Antibody Fv designs against a cytoplasmic protein

The target is a cytoplasmic protein, or possibly one domain of it.

Target sequence: MKETFTTSVAVSGKGDTKAKAFADALSRVQHEVLRNANKILLRIEPQDVKVVRARERVTTEKFLFFFLARERRLFSVDLEVTINVTCLDGDKVEFTRV

Starting heavy (HC) and light (LC) variable domains, each numbered sequentially: VH: QVQLQESGPGLVKPSETLSLTCTVSGGSVTDSKHIWGWIRQPPGKGLEWIGSILSGRFRYYNPSLKSRVTISVDTSKNQFSLKMNSMTAADTAVYYCARAEIRRRGEYVYVDDDPFDYWGQGTLVTVSS VL: QSALTQPPSVSGAPGQRVAISCTGSSAEIGDDNDVHWYQQLPRTAPKLLIYGGSNRASGVPDRFSGSQSGTSASLVITGLQPEDEADYFCQSFDLEDDVDVFGTGTKVTVL

The predicted pose of the binder on its target:
């Protein structure tokens, strides 16, 4: 009934901080696990994160009056995430019609 | 030495699908250090990036083309392929496959440029009604 | 979909200096992203010439140099030779749109 297996998924994310870029990428892990599965997901446990590619862009923005400047940053990551998945095989669950 | 060779039909009818394959020798299409791309050049015009694939898993497409483009990998043949649907006369071009190296900086992975260092010789694809 | 802007053509006599500009938006060319340059000889595939803004690819003569400042990059050829007659393209990556962007191309003519 309960199954546990290890797999890896490829996910990408962006954000205006490094943390947000990683969070954006990691938020997609569940979707990638379920994309080809017919199983009921109980838990995903990240075991390892491999950074395949990371990019950073820094630009300087100037505002009205031309005296104000600030840095603007964009971060992008491509991650291979190794996960332990705990799921139920939904095909083995018998539903009773009421 | 890495070598890239395009193969596929030179003539495609309007509305049909283009299918091109790039055969790679001297490297692996699934390694995490290289990006494999498709670039095209209409006759007498400039270069247009179509899309790229990294590690056989991360696909990047030109937004202007992405609705009709698919890039895939065949690891057993060490090939990557381009499919482009709904071809029109405007798609007539020389199609190149190319490799870019992911450059790493310092102690952490930091990649900020991906020059295409190896190119195939190109294959002309004509879309003719 | 944008392309990096280059002059359509430049020309010079043998031994002279020519410069090719490449300009883009701050998303396309900025402080952290490097511009690459390609040479395309007649009827051949493009060849990497300059990478990382200023680094010459293997086998490229030192008369080719690149620089980058602000939202612009420049390729300079000093001591222009007849074999330098070719099309030249710049390239960068637009991180906001996830697009590899090529320049419009510049034909160099040796007079």
């Amino acid at each position: 009934m309960k199954e546990t297996f290890t797999t890896s998924v490829a996910v990408s994310g962006k954000g205006d901080t490094k943390a947000k870029a990683f969070a954006d990428a990691l938020s997609r892990v569940q979707h990638e696990v379920l994309r080809n599965a017919n199983k009921i997901l109980l838990r995903i446990e990240p075991q390892d994160v491999k950074v395949v590619r990371a990019r950073e862009r820094v630009t300087t923005e100037k505002f009205l009056f031309f005296f104000l400047a600030r840095e603007r940053r964009l971060f992008s990551v491509d991650l291979e995430v190794t996960i332990n998945v705990t799921c139920l095989d939904g095909d083995k669950v018998e539903f009773t019609r009421v | 030495q890495v070598q890239l060779q395009e193969s596929g039909p030179g003539l495609v009818k309007p509305s049909e699908t283009l299918s091109l394959t790039c055969t790679v020798s001297g490297g692996s299409v699934t390694d995490s250090k290289h990006i494999w791309g498709w670039i095209r050049q209409p006759p007498g015009k400039g270069l247009e990036w179509i899309g790229s694939i990294l590690s056989g898993r991360f696909r990047y497409y030109n937004p202007s083309l992405k609705s009709r483009v698919t890039i895939s990998v065949d690891t057993s043949k060490n090939q990557f392929s381009l499919k482009m649907n709904s071809m029109t006369a405007a798609d007539t071009a020389v199609y190149y496959c190319a490799r870019a190296e992911i450059r790493r900086r310092g102690e952490y992975v930091y990649v900020d440029d991906d020059p295409f260092d190896y190119w195939g010789q190109g294959t002309l694809v004509t879309v003719s009604s | 979909q944008s392309a990096l802007t280059q002059p359509p053509s430049v020309s010079g006599a043998p031994g002279q200096r020519v410069a090719i500009s490449c300009t883009g938006s701050s998303a396309e060319i900025g402080d952290d992203n490097d511009v690459h340059w390609y040479q395309q000889l007649p009827r051949t595939a493009p060849k990497l010439l300059i990478y990382g803004g200023s680094n010459r690819a293997s086998g490229v003569p030192d008369r080719f140099s690149g620089s980058q400042s602000g939202t612009s990059a420049s390729l300079v050829i000093t001591g222009l030779q007849p074999e330098d007659e070719a099309d030249y393209f710049c390239q960068s990556f637009d991180l906001e749109d996830d697009v590899d962007v090529f320049g419009t191309g510049t034909k160099v003519t040796v007079l």

All structures and binding effects here are predicted by a model, and none is an experimental result.

Candidate 1. HC I102V shortens a CDR-H3 residue that only grazes target Arg53. Predicted binding is unchanged, so the starting design remains the current lead. Val102 makes no stable contact, which suggests that the extra methyl group of isoleucine contributes little.

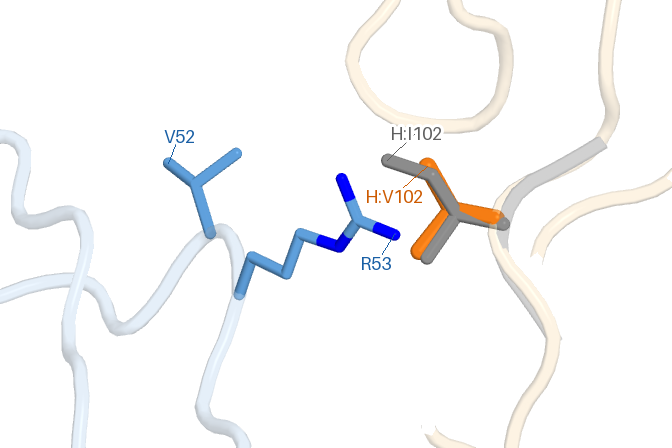
HC I102V beside target Val52 and Arg53, with the old side chain gray, the new one orange and target residues blue. Dashes in these pictures mark polar contacts in a single prediction; a bond that most other predictions lack is treated as absent in the text.

Candidate 2. HC D31S changes a CDR-H1 residue with no steady contact, and HC R104Y replaces a CDR-H3 arginine that brushes target Val52. The predicted effect is neutral, and neither edit is kept. Neither new residue engages the target, so both charges appear peripheral.

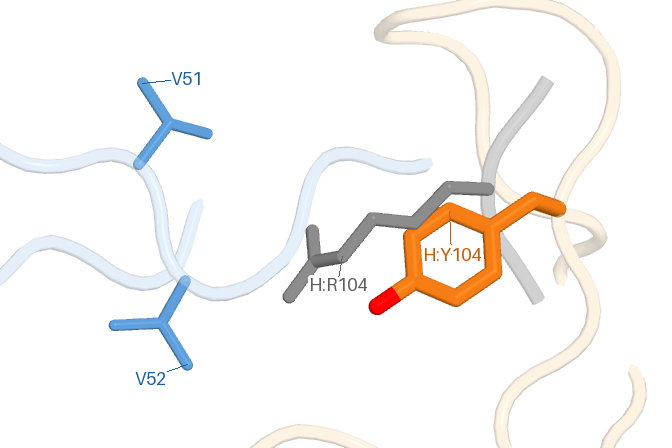
HC R104Y with target Val51 and Val52.

Candidate 3. HC D114N neutralizes a CDR-H3 aspartate that forms a salt bridge with target Arg53. LC L95Q replaces a CDR-L3 leucine that lies against target Arg55, Arg57 and Leu74 and hydrogen-bonds through its backbone to Lys14. The pair underperforms in silico and is dropped. Asn114 only skims target Arg53, and Gln95 only skims Arg57 and Val58. New salt bridges from HC Asp112 and LC Asp98 apparently do not compensate. Losing the charge pair, the nonpolar packing or both could be responsible.

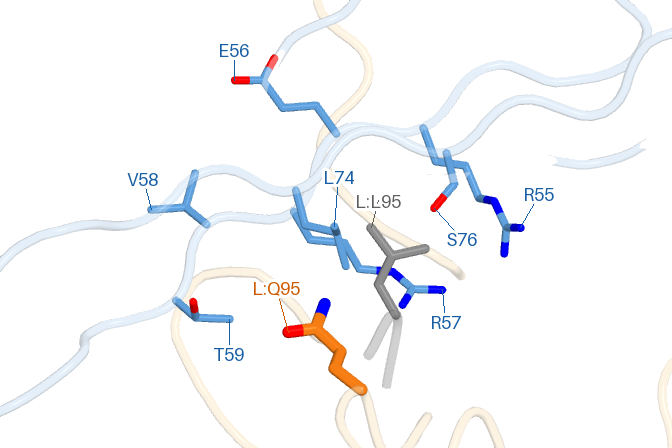
LC L95Q with target Arg55, Arg57, Val58 and Leu74.

Candidate 4. LC N33T alters a CDR-L1 residue resting against target Arg57. Predicted binding stays level, and the edit is not retained. Thr33 keeps the contact and adds a hydrogen bond to that arginine, perhaps worth little because water competes for such bonds.

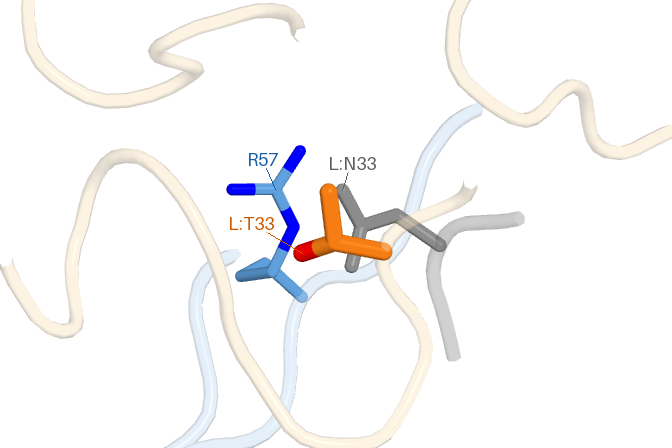
LC N33T with target Arg57.

Candidate 5. HC F58I replaces a CDR-H2 ring that spans target Ala10, Val52, Asp78, Leu79 and Glu80. It comes with LC L95Q, at the leucine against target Arg55, Arg57 and Leu74. Predicted binding is reduced, and the current lead stands. Ile58 reaches only target Ala10 and Asp78, while Gln95 packs and hydrogen-bonds at Arg57 alone. Nearby, HC Arg57 loses a hydrogen bond to target Ser8, and HC Tyr60 loses one to Arg53. Both edits shrink the packed surface, so either could account for the decline.

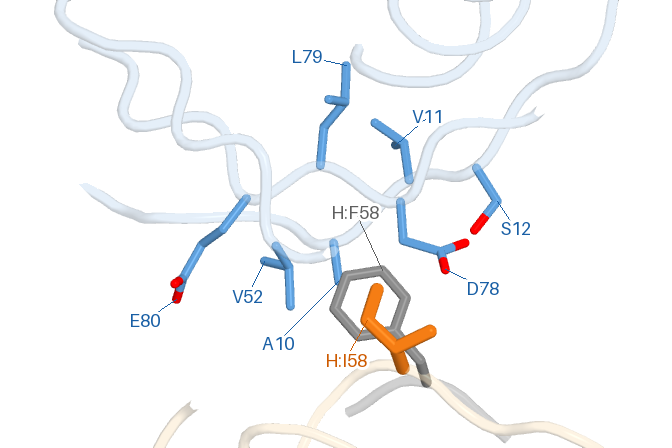
HC F58I with target Ala10, Val52, Asp78, Leu79 and Glu80.

Candidate 6. HC F58I again removes the ring over target Ala10, Val52 and Asp78 to Glu80, now alongside LC N33E at the asparagine against target Arg57. The predicted effect is negative, and both are discarded. Ile58 misses target Leu79 and Glu80, and the same HC Arg57 and Tyr60 hydrogen bonds disappear. Glu33 finds no stable partner despite its complementary charge. The recurring losses suggest that a flat ring covers these strands better than a branched side chain, although F58I is never tested alone.

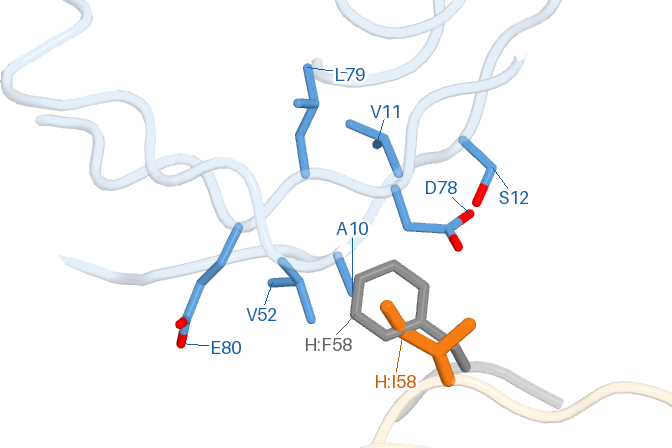
HC F58I with target Ala10, Val52 and Asp78 to Glu80.

Candidate 7. HC V111F enlarges a CDR-H3 residue that sits against target Arg53. The design performs on a par with the current lead in silico and is set aside. Phe111 merely grazes target Arg55. HC Asp112 gains a salt bridge to target Arg57, while HC Tyr60, LC Leu95 and LC Glu96 lose contacts. The added bulk seems to rearrange the interface without net benefit.

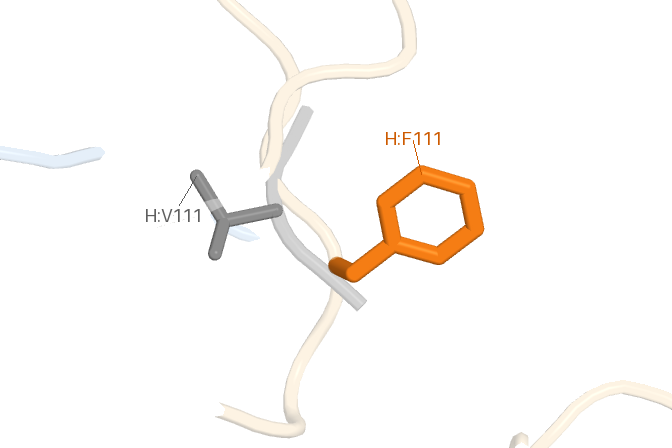
HC V111F, with the old binder laid onto the new pose and no target residue near enough to draw.

Candidate 8. LC F93Y and L95F change CDR-L3, where Phe93 contacts target Arg55 and Leu95 contacts Arg55, Arg57 and Leu74. Predicted binding is unchanged, so neither is adopted. Tyr93 adds a hydrogen bond to target Arg55, and Phe95 preserves the leucine's packing. Backbone bonds to target Lys14 from LC positions 95 and 96 are lost. Set beside the glutamine variants, this suggests that position 95 needs nonpolar bulk more than it needs that backbone bond.

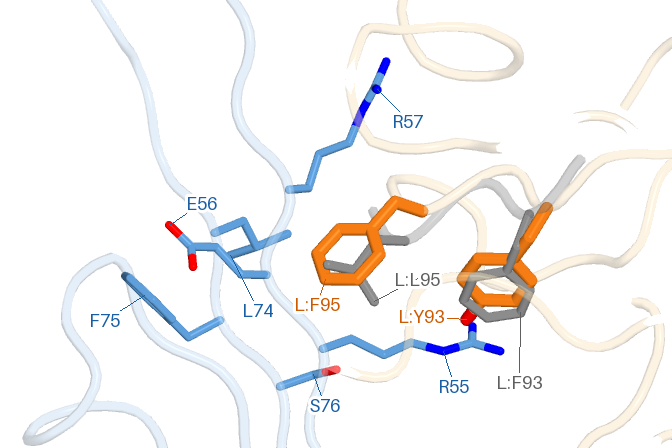
LC F93Y and L95F with target Arg55, Arg57 and Leu74.

Candidate 9. LC E28Y replaces a CDR-L1 glutamate in marginal contact with target Arg57. This design outperforms the starting one in silico and becomes the current lead. Tyr28 has no steady target contact. Elsewhere, HC Ile102 settles against target Arg53, and LC Glu96 loses its backbone bond to Lys14. The contacts do not clearly explain the gain, which may come from a change in loop shape.

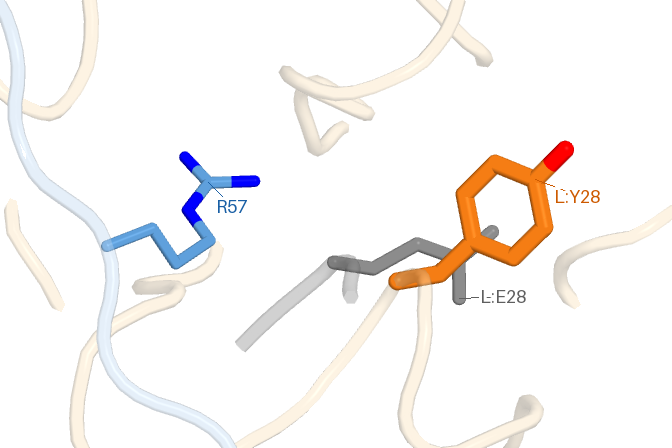
LC E28Y with target Arg57.

Candidate 10. HC Y110D replaces a CDR-H3 ring now lying on target Ala54. LC D32N neutralizes a CDR-L1 residue that packs and hydrogen-bonds at target Arg57 and Val58. The predicted effect is neutral, and the current lead holds. Asp110 makes a backbone-to-backbone hydrogen bond with target Ala54, while Asn32 retains only the packing on Val58. HC Tyr60 loses its bond to target Arg53. Gains and losses may cancel, or these contacts may simply matter little.

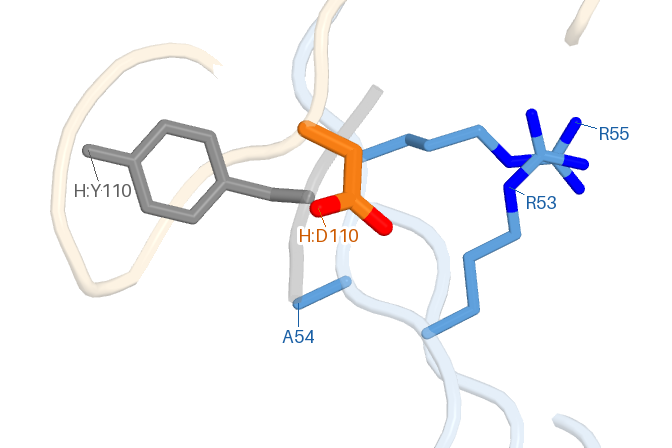
HC Y110D with target Arg53, Ala54 and Arg55.

Candidate 11. HC I35V trims a CDR-H1 residue at the fringe of target Arg53, and HC R59P replaces a CDR-H2 residue with no steady contact. Predicted binding is improved, and both edits join LC E28Y in the current lead. Val35 still only grazes the target and Pro59 stays clear of it, but HC Arg57 gains packing against target Glu80. Proline might stiffen the loop carrying HC Arg57 and Phe58, though neither edit can be credited separately.

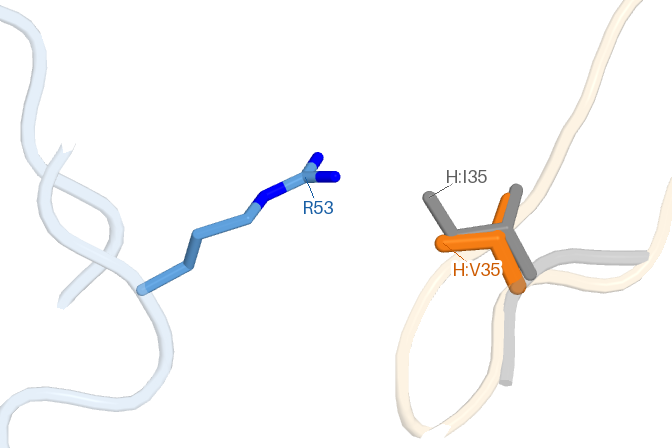
HC I35V with target Arg53.

Candidate 12. LC D31S removes a CDR-L1 charge that brushes target Thr60. Predicted binding holds steady, and the edit is left out. Ser31 brushes target Val58 instead, and HC Tyr110 loses its packing on Arg53. The LC position is probably too peripheral for its charge to matter.

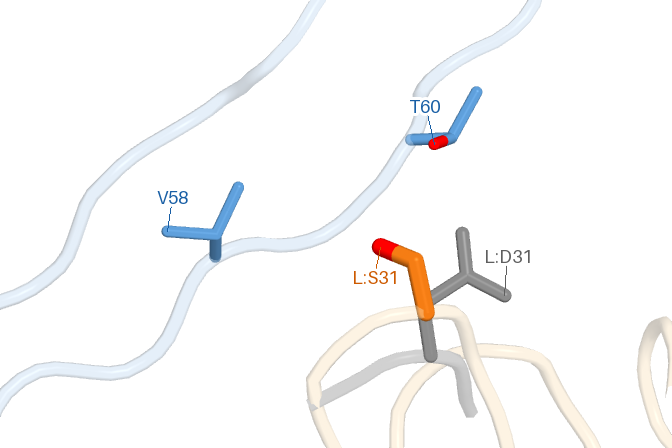
LC D31S with target Val58 and Thr60.

Candidate 13. LC G53N in CDR-L2 and LC D100Y in CDR-L3 change residues with no stable hold on the target. The pair matches the current lead in silico and is not carried forward. Both new side chains also stay out of contact, which likely explains the tolerance. LC Glu96 regains its backbone bond to target Lys14 without evident benefit.

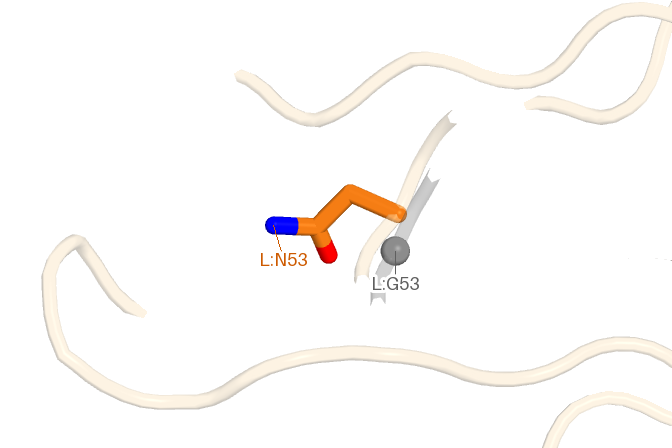
LC G53N, with no target residue near enough to draw.

Candidate 14. HC D31S is tried alone, at the CDR-H1 aspartate that lacks a steady contact. Predicted binding is unchanged, and the current lead keeps Asp31. Serine likewise finds no partner, consistent with a position outside the interface.

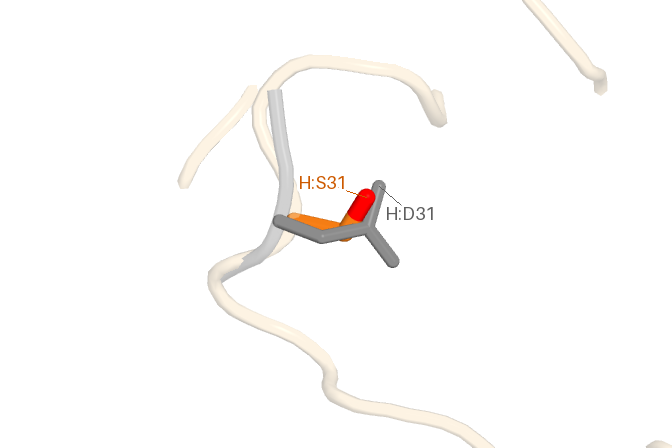
HC D31S, with no target residue within drawing range.

Candidate 15. HC D31S, at that same non-contacting site, is paired with HC V111D, where the CDR-H3 valine now only skims target Arg55. The predicted effect is neutral, and neither is kept. Ser31 stays clear, while Asp111 packs against target Arg53 and hydrogen-bonds to the Ala54 backbone. Since valine, phenylalanine and aspartate fare alike, position 111 appears permissive.

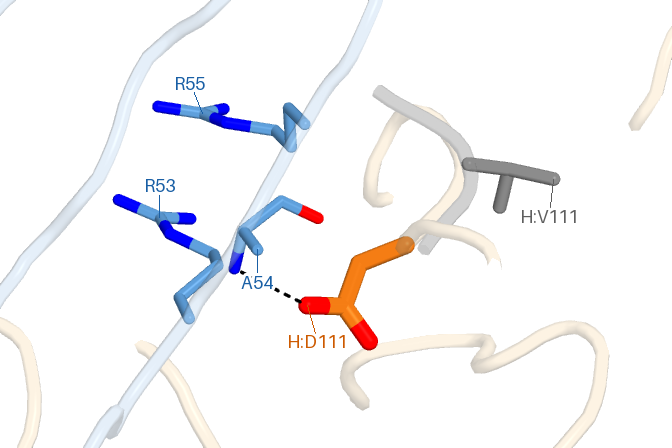
HC V111D with target Arg53, Ala54 and Arg55.

Candidate 16. HC R57I replaces a CDR-H2 arginine that hydrogen-bonds to target Ser8, packs on Ala10 and forms a salt bridge with Glu80. HC D112N neutralizes a CDR-H3 aspartate that lies against target Arg55 and pairs with target Arg57. The design underperforms in silico and is dropped. Ile57 keeps only packing on target Ala10 and Glu80, and Asn112 makes backbone-mediated hydrogen bonds with Arg55 and Glu56. HC Phe58 also loses contact with target Glu80. The lost charge pairing is a plausible cause, but the edits cannot be separated.

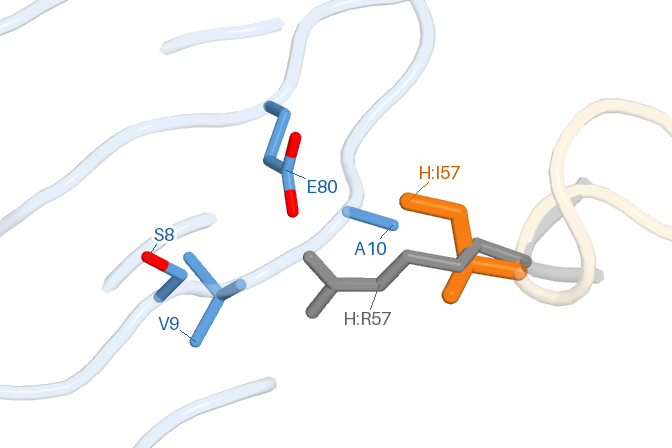
HC R57I with target Ser8, Val9, Ala10 and Glu80.

The best design overall is candidate 11, carrying LC E28Y, HC I35V and HC R59P. Its predicted binding is far better than the starting design's, with moderate confidence in the modelled interface.

Final sequences: VH: QVQLQESGPGLVKPSETLSLTCTVSGGSVTDSKHVWGWIRQPPGKGLEWIGSILSGRFPYYNPSLKSRVTISVDTSKNQFSLKMNSMTAADTAVYYCARAEIRRRGEYVYVDDDPFDYWGQGTLVTVSS VL: QSALTQPPSVSGAPGQRVAISCTGSSAYIGDDNDVHWYQQLPRTAPKLLIYGGSNRASGVPDRFSGSQSGTSASLVITGLQPEDEADYFCQSFDLEDDVDVFGTGTKVTVL

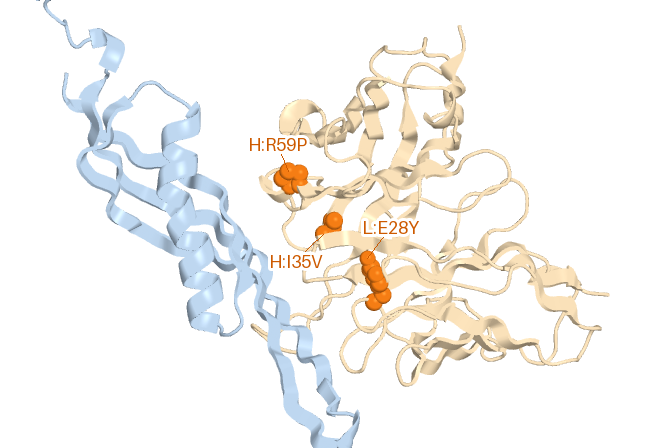
The final complex, with the target pale blue, the binder pale orange and side chains that differ from the start as orange spheres.

On this target's strands, the predictions favor broad packing combined with matched charges. In CDR-H2, that means an aromatic ring at HC 58 over target Ala10, Val52 and Asp78 to Glu80, and arginine at HC 57 to reach Ser8 and Glu80. The target's basic residues are met by acids: HC Asp114 at Arg53, HC Asp112 at Arg57, and LC Asp98 at Lys14 and Arg55. LC 95 suits a large nonpolar side chain, leucine or phenylalanine, against target Leu74 and the stems of Arg55 and Arg57, with an aromatic neighbor at LC 93.

The predictions disfavor designs that remove these charge pairs, shrink the HC 58 ring or make LC 95 polar, although all of that evidence comes from paired edits. Extra hydrogen bonds at LC 33, LC 93 and HC 111 bring no predicted gain. The favored route is to preserve the central contacts and vary the loop residues around them, since the retained edits all lie at positions with little or no direct target contact.